# Matching a helical minibinder to a mixed surface on a ROK family protein

The site on this ROK family protein from Spirosomataceae poses a problem of mixed chemistry. Its strands expose nonpolar side chains alongside acidic residues and loops with accessible backbone groups. A binder must cover the former while compensating the latter for the water it displaces.

Target sequence: MEKPIYNIESSSDRLLYEFESNSDHKMIKKAVVYLPIKQDPNLYELIFGDLQDDGTIDVQTVSNNQDIVLILNTVIKTLYHFFELYPSKTVIFTGSSASRNRLYRAVISKLINEKFDIFGITFDDEIELFVPNKNYFAFQICLKQ

Starting binder sequence: MRYTKKKILKILFEQAIDLLYEMAEIQKKMEKEGASEELRKEYKRARNIAYITLDIIYRLKNR

Here is the predicted structure of the unmutated complex.
């Protein structure tokens, strides 16, 4: 059985994804952006958050409709979709808060033993294979060679 | 394995500068062609990403 996800609208270059988290009380529009890094064409930053009416993304709030697993599955689907078009590129996740880091750890943990090489970038300027439940400065992911 | 904390901070700083240049280019385009809804959204998105990038750099430099 395929994991449940929200319906995703993607841009033609597969760098912008939008979906809606729905409940009886509210709809929360979400965006996933794969931001190209001009100084390193092999590198993209994943930015995930609430999509505002003016097109801006709120990355400070962690909001959901008691549907965190469904949201995480959807974000993971965008990651597979991105790598389908950009199989040689590297994606980094950097967070501004403990809540964001915890969210990214949850995403990464679902990808263990999949097609990906996953690394944690430590606060003391080291990089290592991702260890579940460990705090990292940032996360690095690419397809296995 | 190529991206450590120091490398990422340098990359993010350079990205923030590049986003400031992008904002300036969008602003010039709005002055020349008129500030369409599409250009206003493009400017706001670039500014939003620049603020996200600078916030990450600030929080990490204060550790």
């Amino acid at each position: 059985m395929e994991k449940p996800i929200y319906n995703i609208e993607s841009s033609s270059d597969r760098l912008l994804y939008e979906f809606e988290s729905n409940s009886d009380h509210k709809m929360i529009k979400k965006a996933v952006v794969y931001l190209p890094i001009k100084q390193d064409p092999n590198l993209y930053e994943l930015i995930f958050g609430d999509l505002q009416d003016d097109g801006t993304i709120d990355v400070q709030t962690v909001s959901n409709n008691q549907d965190i697993v469904l949201i995480l599955n959807t974000v993971i689907k965008t990651l597979y979709h991105f790598f389908e078009l950009y199989p040689s590129k590297t994606v980094i996740f950097t967070g501004s808060s403990a809540s964001r880091n915890r969210l990214y750890r949850a995403v990464i943990s679902k990808l263990i033993n999949e097609k990906f090489d996953i690394f944690g970038i430590t606060f003391d300027d080291e990089i290592e294979l991702f260890v579940p439940n460990k705090n990292y400065f940032a996360f690095q992911i690419c397809l296995k060679q | 394995m190529r991206y450590t904390k120091k490398k990422i901070l340098k990359i993010l700083f350079e990205q923030a500068i590049d986003l400031l240049y992008e904002m300036a280019e969008i602003q010039k385009k709005m002055e020349k062609e008129g500030a369409s809804e599409e250009l206003r959204k493009e400017y706001k998105r670039a500014r939003n990403i620049a603020y996200i990038t600078l916030d990450i750099i600030y929080r990490l430099k204060n550790r």

The 63-residue binder meets the site with an N-terminal loop and two helices. All structures and binding changes described here come from computational prediction, with no laboratory measurement. Each design adds binder substitutions to the working design, the best candidate at that point.

## The acidic loop and the strand surface

With p.Lys44Arg and p.Ile57Val introduced, the predicted affinity of the binder for the target rises. In the second helix, binder Lys44 only grazes target Asp54 and Thr56, whereas arginine hydrogen-bonds to the Asp54 backbone. Binder position 57 makes no steady contact in either form. The reach of the guanidinium group plausibly explains the gain, although the valine may contribute indirectly. Both substitutions are kept.

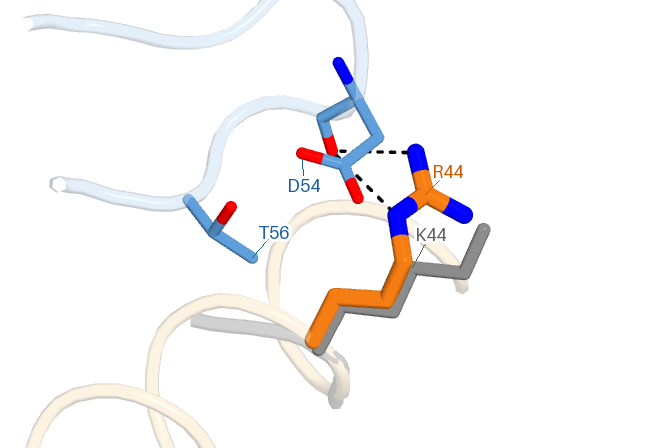
Binder p.Lys44Arg beside target Asp54 and Thr56, with the old side chain gray, the new one orange and target residues blue. Throughout, dashed lines are the polar contacts of just the one model drawn; some don't hold up in repeat predictions, and the text doesn't count them.

Carrying p.Arg2Leu and p.Leu12Tyr, the binder is predicted to interact more strongly than the working design. Binder Arg2 merely brushes target Ile127, while leucine packs against both Ile127 and Phe119. In the first helix, Leu12 scarcely reaches target Glu45; tyrosine lies against Glu45 and Thr94 and hydrogen-bonds to the latter. The binder's N-terminal loop also gains contacts with target Gln140 and Ile127. Each new side chain appears to suit the polarity of its surroundings, and both are carried forward.

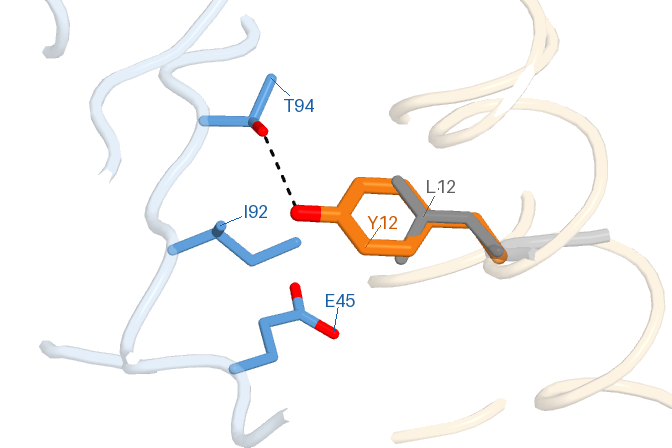
Binder p.Leu12Tyr with target Glu45, Ile92 and Thr94.

As I read the prediction, p.Met1Lys with p.Ile49Phe is a gain for binding. Binder position 1 keeps its backbone hydrogen bond to target Gln140. At position 49 of the second helix, isoleucine covers target Leu35 and Ile47, and phenylalanine extends that coverage to Val33 and Ile57. Fuller burial of this hydrophobic patch probably outweighs the packing lost by binder Thr4 and Gln15. The pair enters the working design.

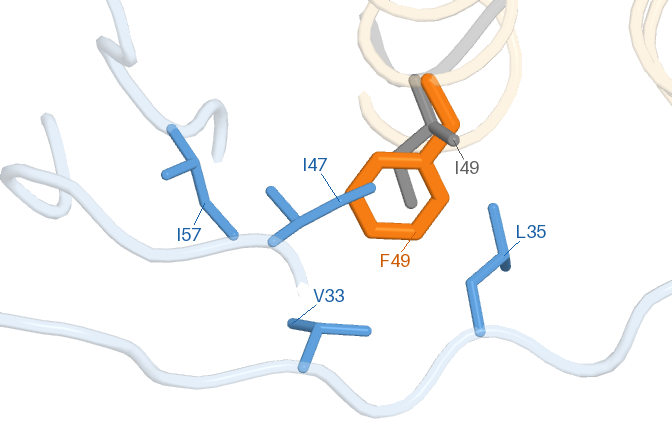
Binder p.Ile49Phe with target Val33, Leu35, Ile47 and Ile57.

When p.Arg45Ile and p.Ile56Met are modeled, the complex is destabilized. Binder Arg45, in the second helix, hydrogen-bonds to the backbone of target Gly55, which an isoleucine side chain cannot do. Further along, methionine rests on target Thr94 as Ile56 does. The missing hydrogen bond is the visible cost, but the methionine may share responsibility. Neither is retained.

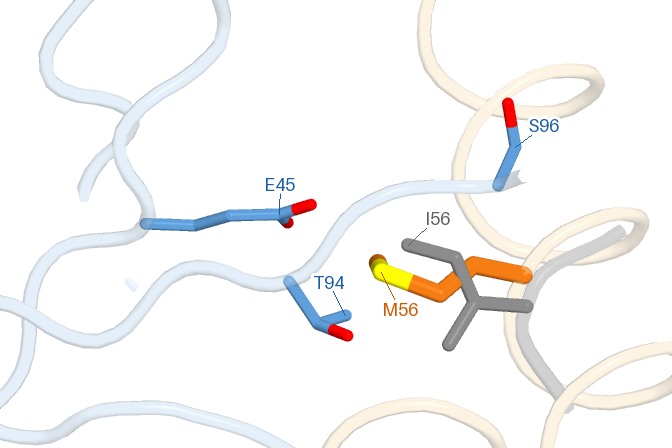
Binder p.Ile56Met with target Glu45, Thr94 and Ser96.

## Contacts at the two ends of the binder

For p.Tyr3Lys with p.Leu60Tyr, the predicted effect is favorable. Lysine at binder position 3 exchanges a hydrogen bond to target Asp40 for a salt bridge, giving up the ring's packing on Leu43 and Ile92. Near the end of the second helix, Leu60 contacts only target Phe137. Tyrosine packs against target Phe123 as well, and hydrogen-bonds to Asn101 and the Gly95 backbone. A ring with a polar tip seems well suited to this aromatic patch and its polar border. Both substitutions are adopted.

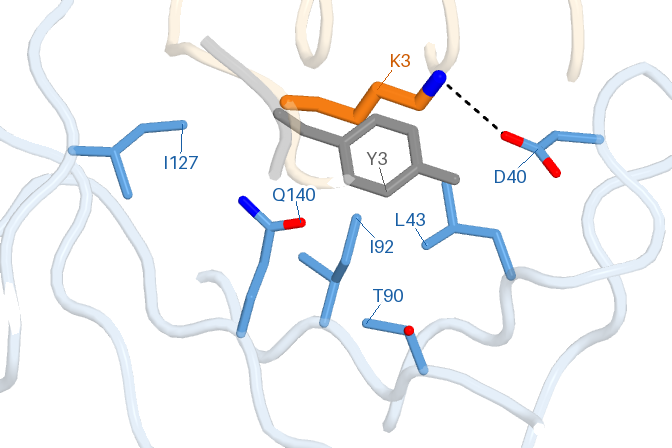
Binder p.Tyr3Lys with nearby target residues, including Asp40, Leu43, Ile92 and Gln140.

With p.Tyr60Leu and p.Arg63Asn introduced, predicted affinity falls sharply. Restoring leucine removes both hydrogen bonds at binder position 60 and leaves only its contact with target Phe137. The terminal asparagine packs on target Phe123, which Arg63 hardly reaches, but apparently cannot compensate. The result supports an important role for binder Tyr60 without isolating it, and the working design stands.

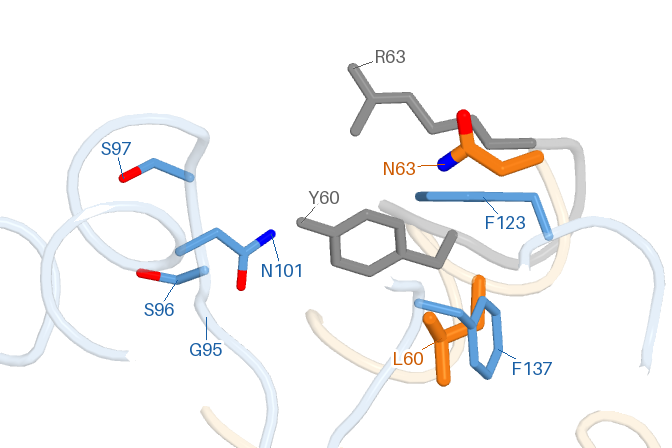
Binder p.Tyr60Leu and p.Arg63Asn with target Gly95, Ser96, Ser97, Asn101, Phe123 and Phe137.

Carrying p.Lys3Tyr and p.Tyr21Glu, the binder forms a predicted interaction that roughly matches that of the working design. Binder Tyr3 trades the salt bridge to target Asp40 for a hydrogen bond and renewed packing on Leu43 and Ile92. Position 21, in the first helix, has no steady contact either way. Lysine and tyrosine thus appear comparable at position 3, suggesting that Tyr60 supplies most of the earlier gain. The working design is unchanged.

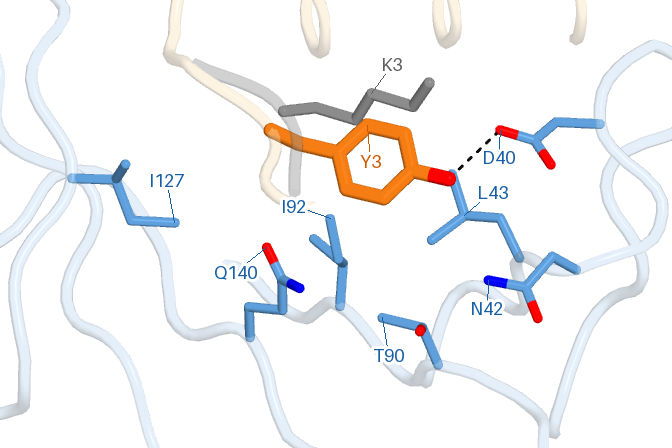
Binder p.Lys3Tyr with surrounding target residues, including Asp40, Leu43, Ile92 and Gln140.

## Along the helices and their polar margins

In my reading of the model, p.Leu19Phe with p.Ile56Met is a large loss for binding. Beforehand, Leu19 of the binder's first helix has no steady target contact, and Ile56 rests on target Thr94. The variant cannot be placed reliably, so contacts do not explain the result. A bulkier residue at position 19 might disturb the binder's own packing. Both substitutions are discarded.

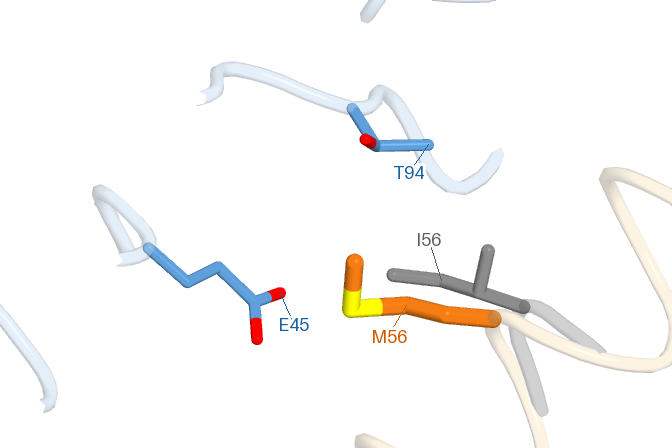
Binder p.Ile56Met, laid onto the working design's pose, with target Glu45 and Thr94.

When p.Lys41Arg and p.Ile56Met are modeled, the complex is less stable. Binder Lys41, in the second helix, has no persistent target partner, and arginine only skims target Asp53, Asp54 and Gly55. Methionine preserves the contact with target Thr94, leaving no obvious defect. Its presence in three weaker designs nevertheless suggests that branched, less flexible isoleucine fits better. Neither substitution is kept.

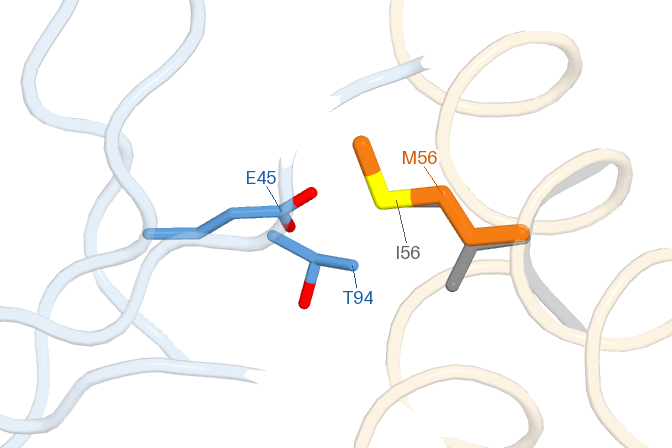
Binder p.Ile56Met with target Glu45 and Thr94.

For p.Lys3Asn with p.Arg44Glu, the prediction is strongly unfavorable, and no dependable pose emerges. Neutral asparagine cannot reproduce the salt bridge from binder Lys3 to target Asp40. Glutamate cannot donate arginine's hydrogen bond to the backbone of target Asp54, and would bring like charges together. Either change could account for the loss, and both are set aside.

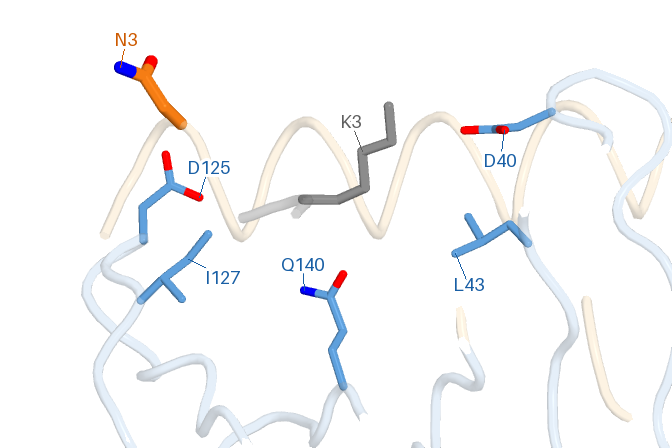
Binder p.Lys3Asn, laid onto the working design's pose, with target Asp40, Leu43, Asp125, Ile127 and Gln140.

With p.Lys1Phe and p.Gln15Ala introduced, computed affinity falls. Binder position 1 makes only glancing contact with either side chain. Gln15, in the first helix, hydrogen-bonds to the backbone of target Pro36 and Lys38 and packs on Ile37, whereas alanine barely reaches this segment. Removing the amide is the likelier cause, and the pair is dropped.

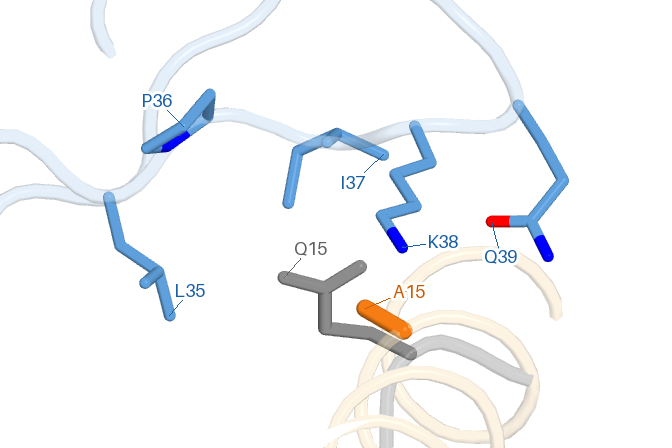
Binder p.Gln15Ala with target residues Leu35 through Gln39.

Carrying p.Tyr12Asp and p.Arg44Lys, the binder is expected to interact far more weakly than the working design, and its placement is uncertain. Aspartate removes the ring that lies on target Glu45 and Thr94 and would put a carboxylate near that glutamate. Lysine keeps the charge at binder position 44 but, judging from the starting design, may forfeit the backbone hydrogen bond to target Asp54. Neither is carried forward.

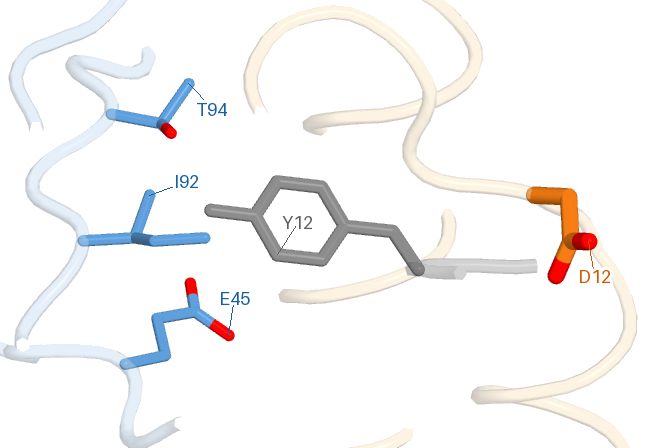
Binder p.Tyr12Asp, laid onto the working design's pose, with target Glu45, Ile92 and Thr94.

I read p.Asn48Leu with p.Arg63Lys as a large predicted loss for binding, again without a trustworthy pose. In the second helix, Asn48 packs on target Thr56 and hydrogen-bonds to the backbone of target Ile57. Leucine is similar in size but would leave that backbone group without its partner. Since binder Arg63 only brushes target Phe123 and lysine conserves its charge, position 48 seems the more probable source. The working design stays as it is.

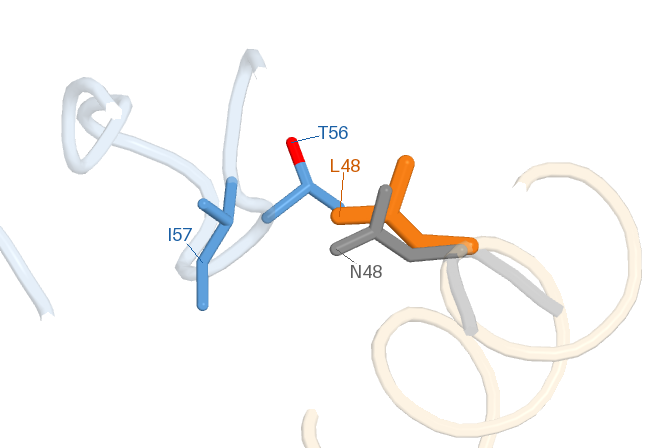
Binder p.Asn48Leu, laid onto the working design's pose, with target Thr56 and Ile57.

## The flanking loops and the hydrophobic patch

When p.Ile11Phe and p.Asp55Leu are modeled, the complex is greatly destabilized. Ile11 of the first helix scarcely meets target Ile37 and Leu43, while phenylalanine packs on both and on Gln39 and Asp40. In the second helix, leucine replaces the Asp55 hydrogen bond to target Gln60 with packing on Gln60 and Ser96. Meanwhile, binder Gln15 loses target Ile37, and binder Phe49 loses target Ile57. The added packing may therefore come at the expense of better-fitting interactions. Both substitutions are rejected.

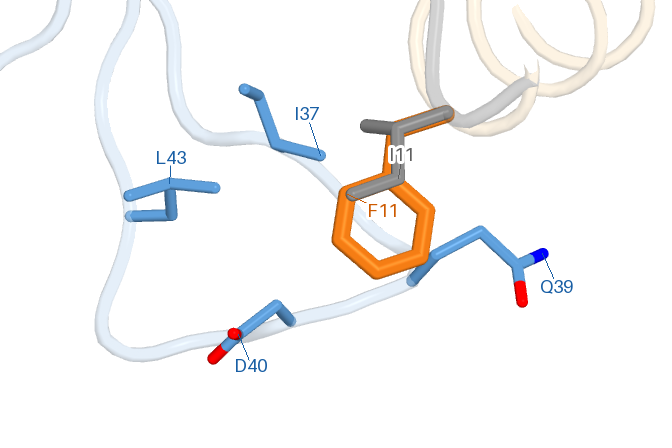
Binder p.Ile11Phe with target Ile37, Gln39, Asp40 and Leu43.

For p.Leu9Pro with p.Asp18Asn, both in the first helix, the computed effect is unfavorable. Asparagine retains packing on target Lys38 and adds a hydrogen bond to Gln39. Proline, however, loses leucine's contact with target Phe137 and only grazes Asp125. Binder Lys3 also loses its bonds to target Asp40 and Gln140, and binder Thr4 its hydrogen bond to target Asp125. Proline, which lacks a backbone amide hydrogen, plausibly distorts the helix and shifts the preceding loop. The pair is not adopted.

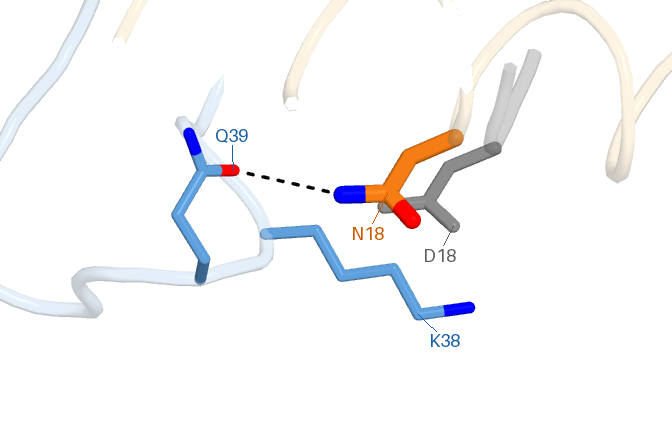
Binder p.Asp18Asn with target Lys38 and Gln39.

With p.Phe49Leu and p.Ile56Ala introduced, predicted affinity drops steeply. Where binder Phe49 spans target Val33, Leu35, Ile47 and Ile57, leucine only skims Leu35 and Ile47. Alanine hardly reaches target Thr94, and binder Tyr12 loses its hydrogen bond to that residue. Shrinking both side chains probably leaves the second helix underpacked against the target. Neither is retained.

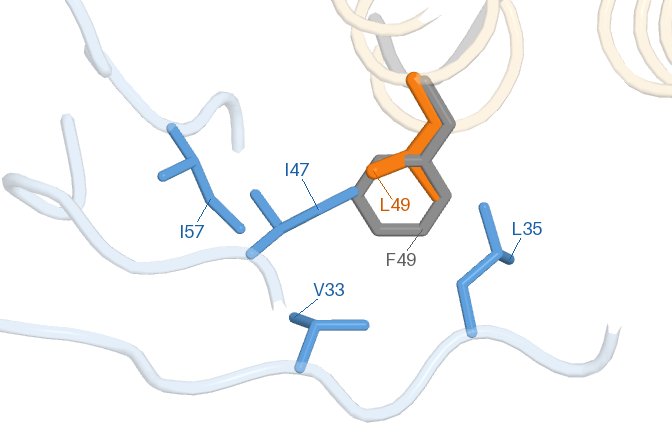
Binder p.Phe49Leu with target Val33, Leu35, Ile47 and Ile57.

## The interface as a whole

The best design overall carries p.Met1Lys, p.Arg2Leu, p.Tyr3Lys, p.Leu12Tyr, p.Lys44Arg, p.Ile49Phe, p.Ile57Val and p.Leu60Tyr, and is predicted to bind far better than the starting binder.

Final binder sequence: KLKTKKKILKIYFEQAIDLLYEMAEIQKKMEKEGASEELRKEYRRARNFAYITLDIVYRYKNR

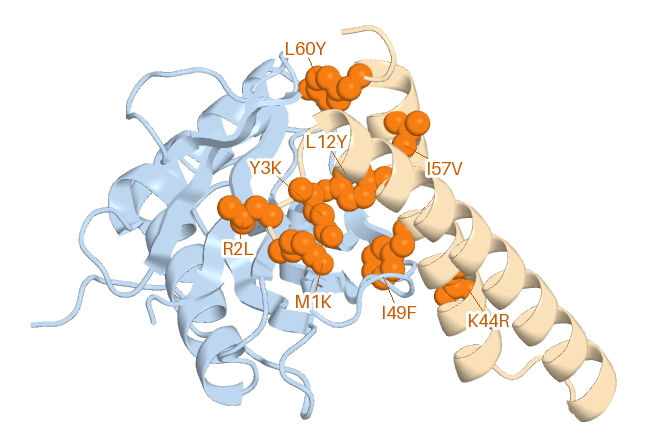
The final complex, with the target pale blue, the binder pale orange and side chains that differ from the start as orange spheres.

Because substitutions come in pairs, preferences at single positions remain inferences. The predictions favor three aromatic anchors on the binder: phenylalanine at 49 over the hydrophobic strand patch, and tyrosines at 12 and 60, where packing and hydrogen bonding are both available. Leucines at 2 and 9 and isoleucine at 56 appear to support them. Around these, the predictions favor side chains that bond to the target's backbone, namely binder Gln15, Arg44, Arg45 and Asn48, with either lysine or tyrosine at position 3 to engage target Asp40.

They disfavor acidic residues facing target Glu45 or Asp54, nonpolar replacements for the binder's hydrogen-bonding residues, smaller anchors, methionine or alanine at position 56, and proline in the first helix. Added bulk appears to help where it fills a matching surface, and is best avoided where it displaces the anchors and polar contacts that carry the modeled interface.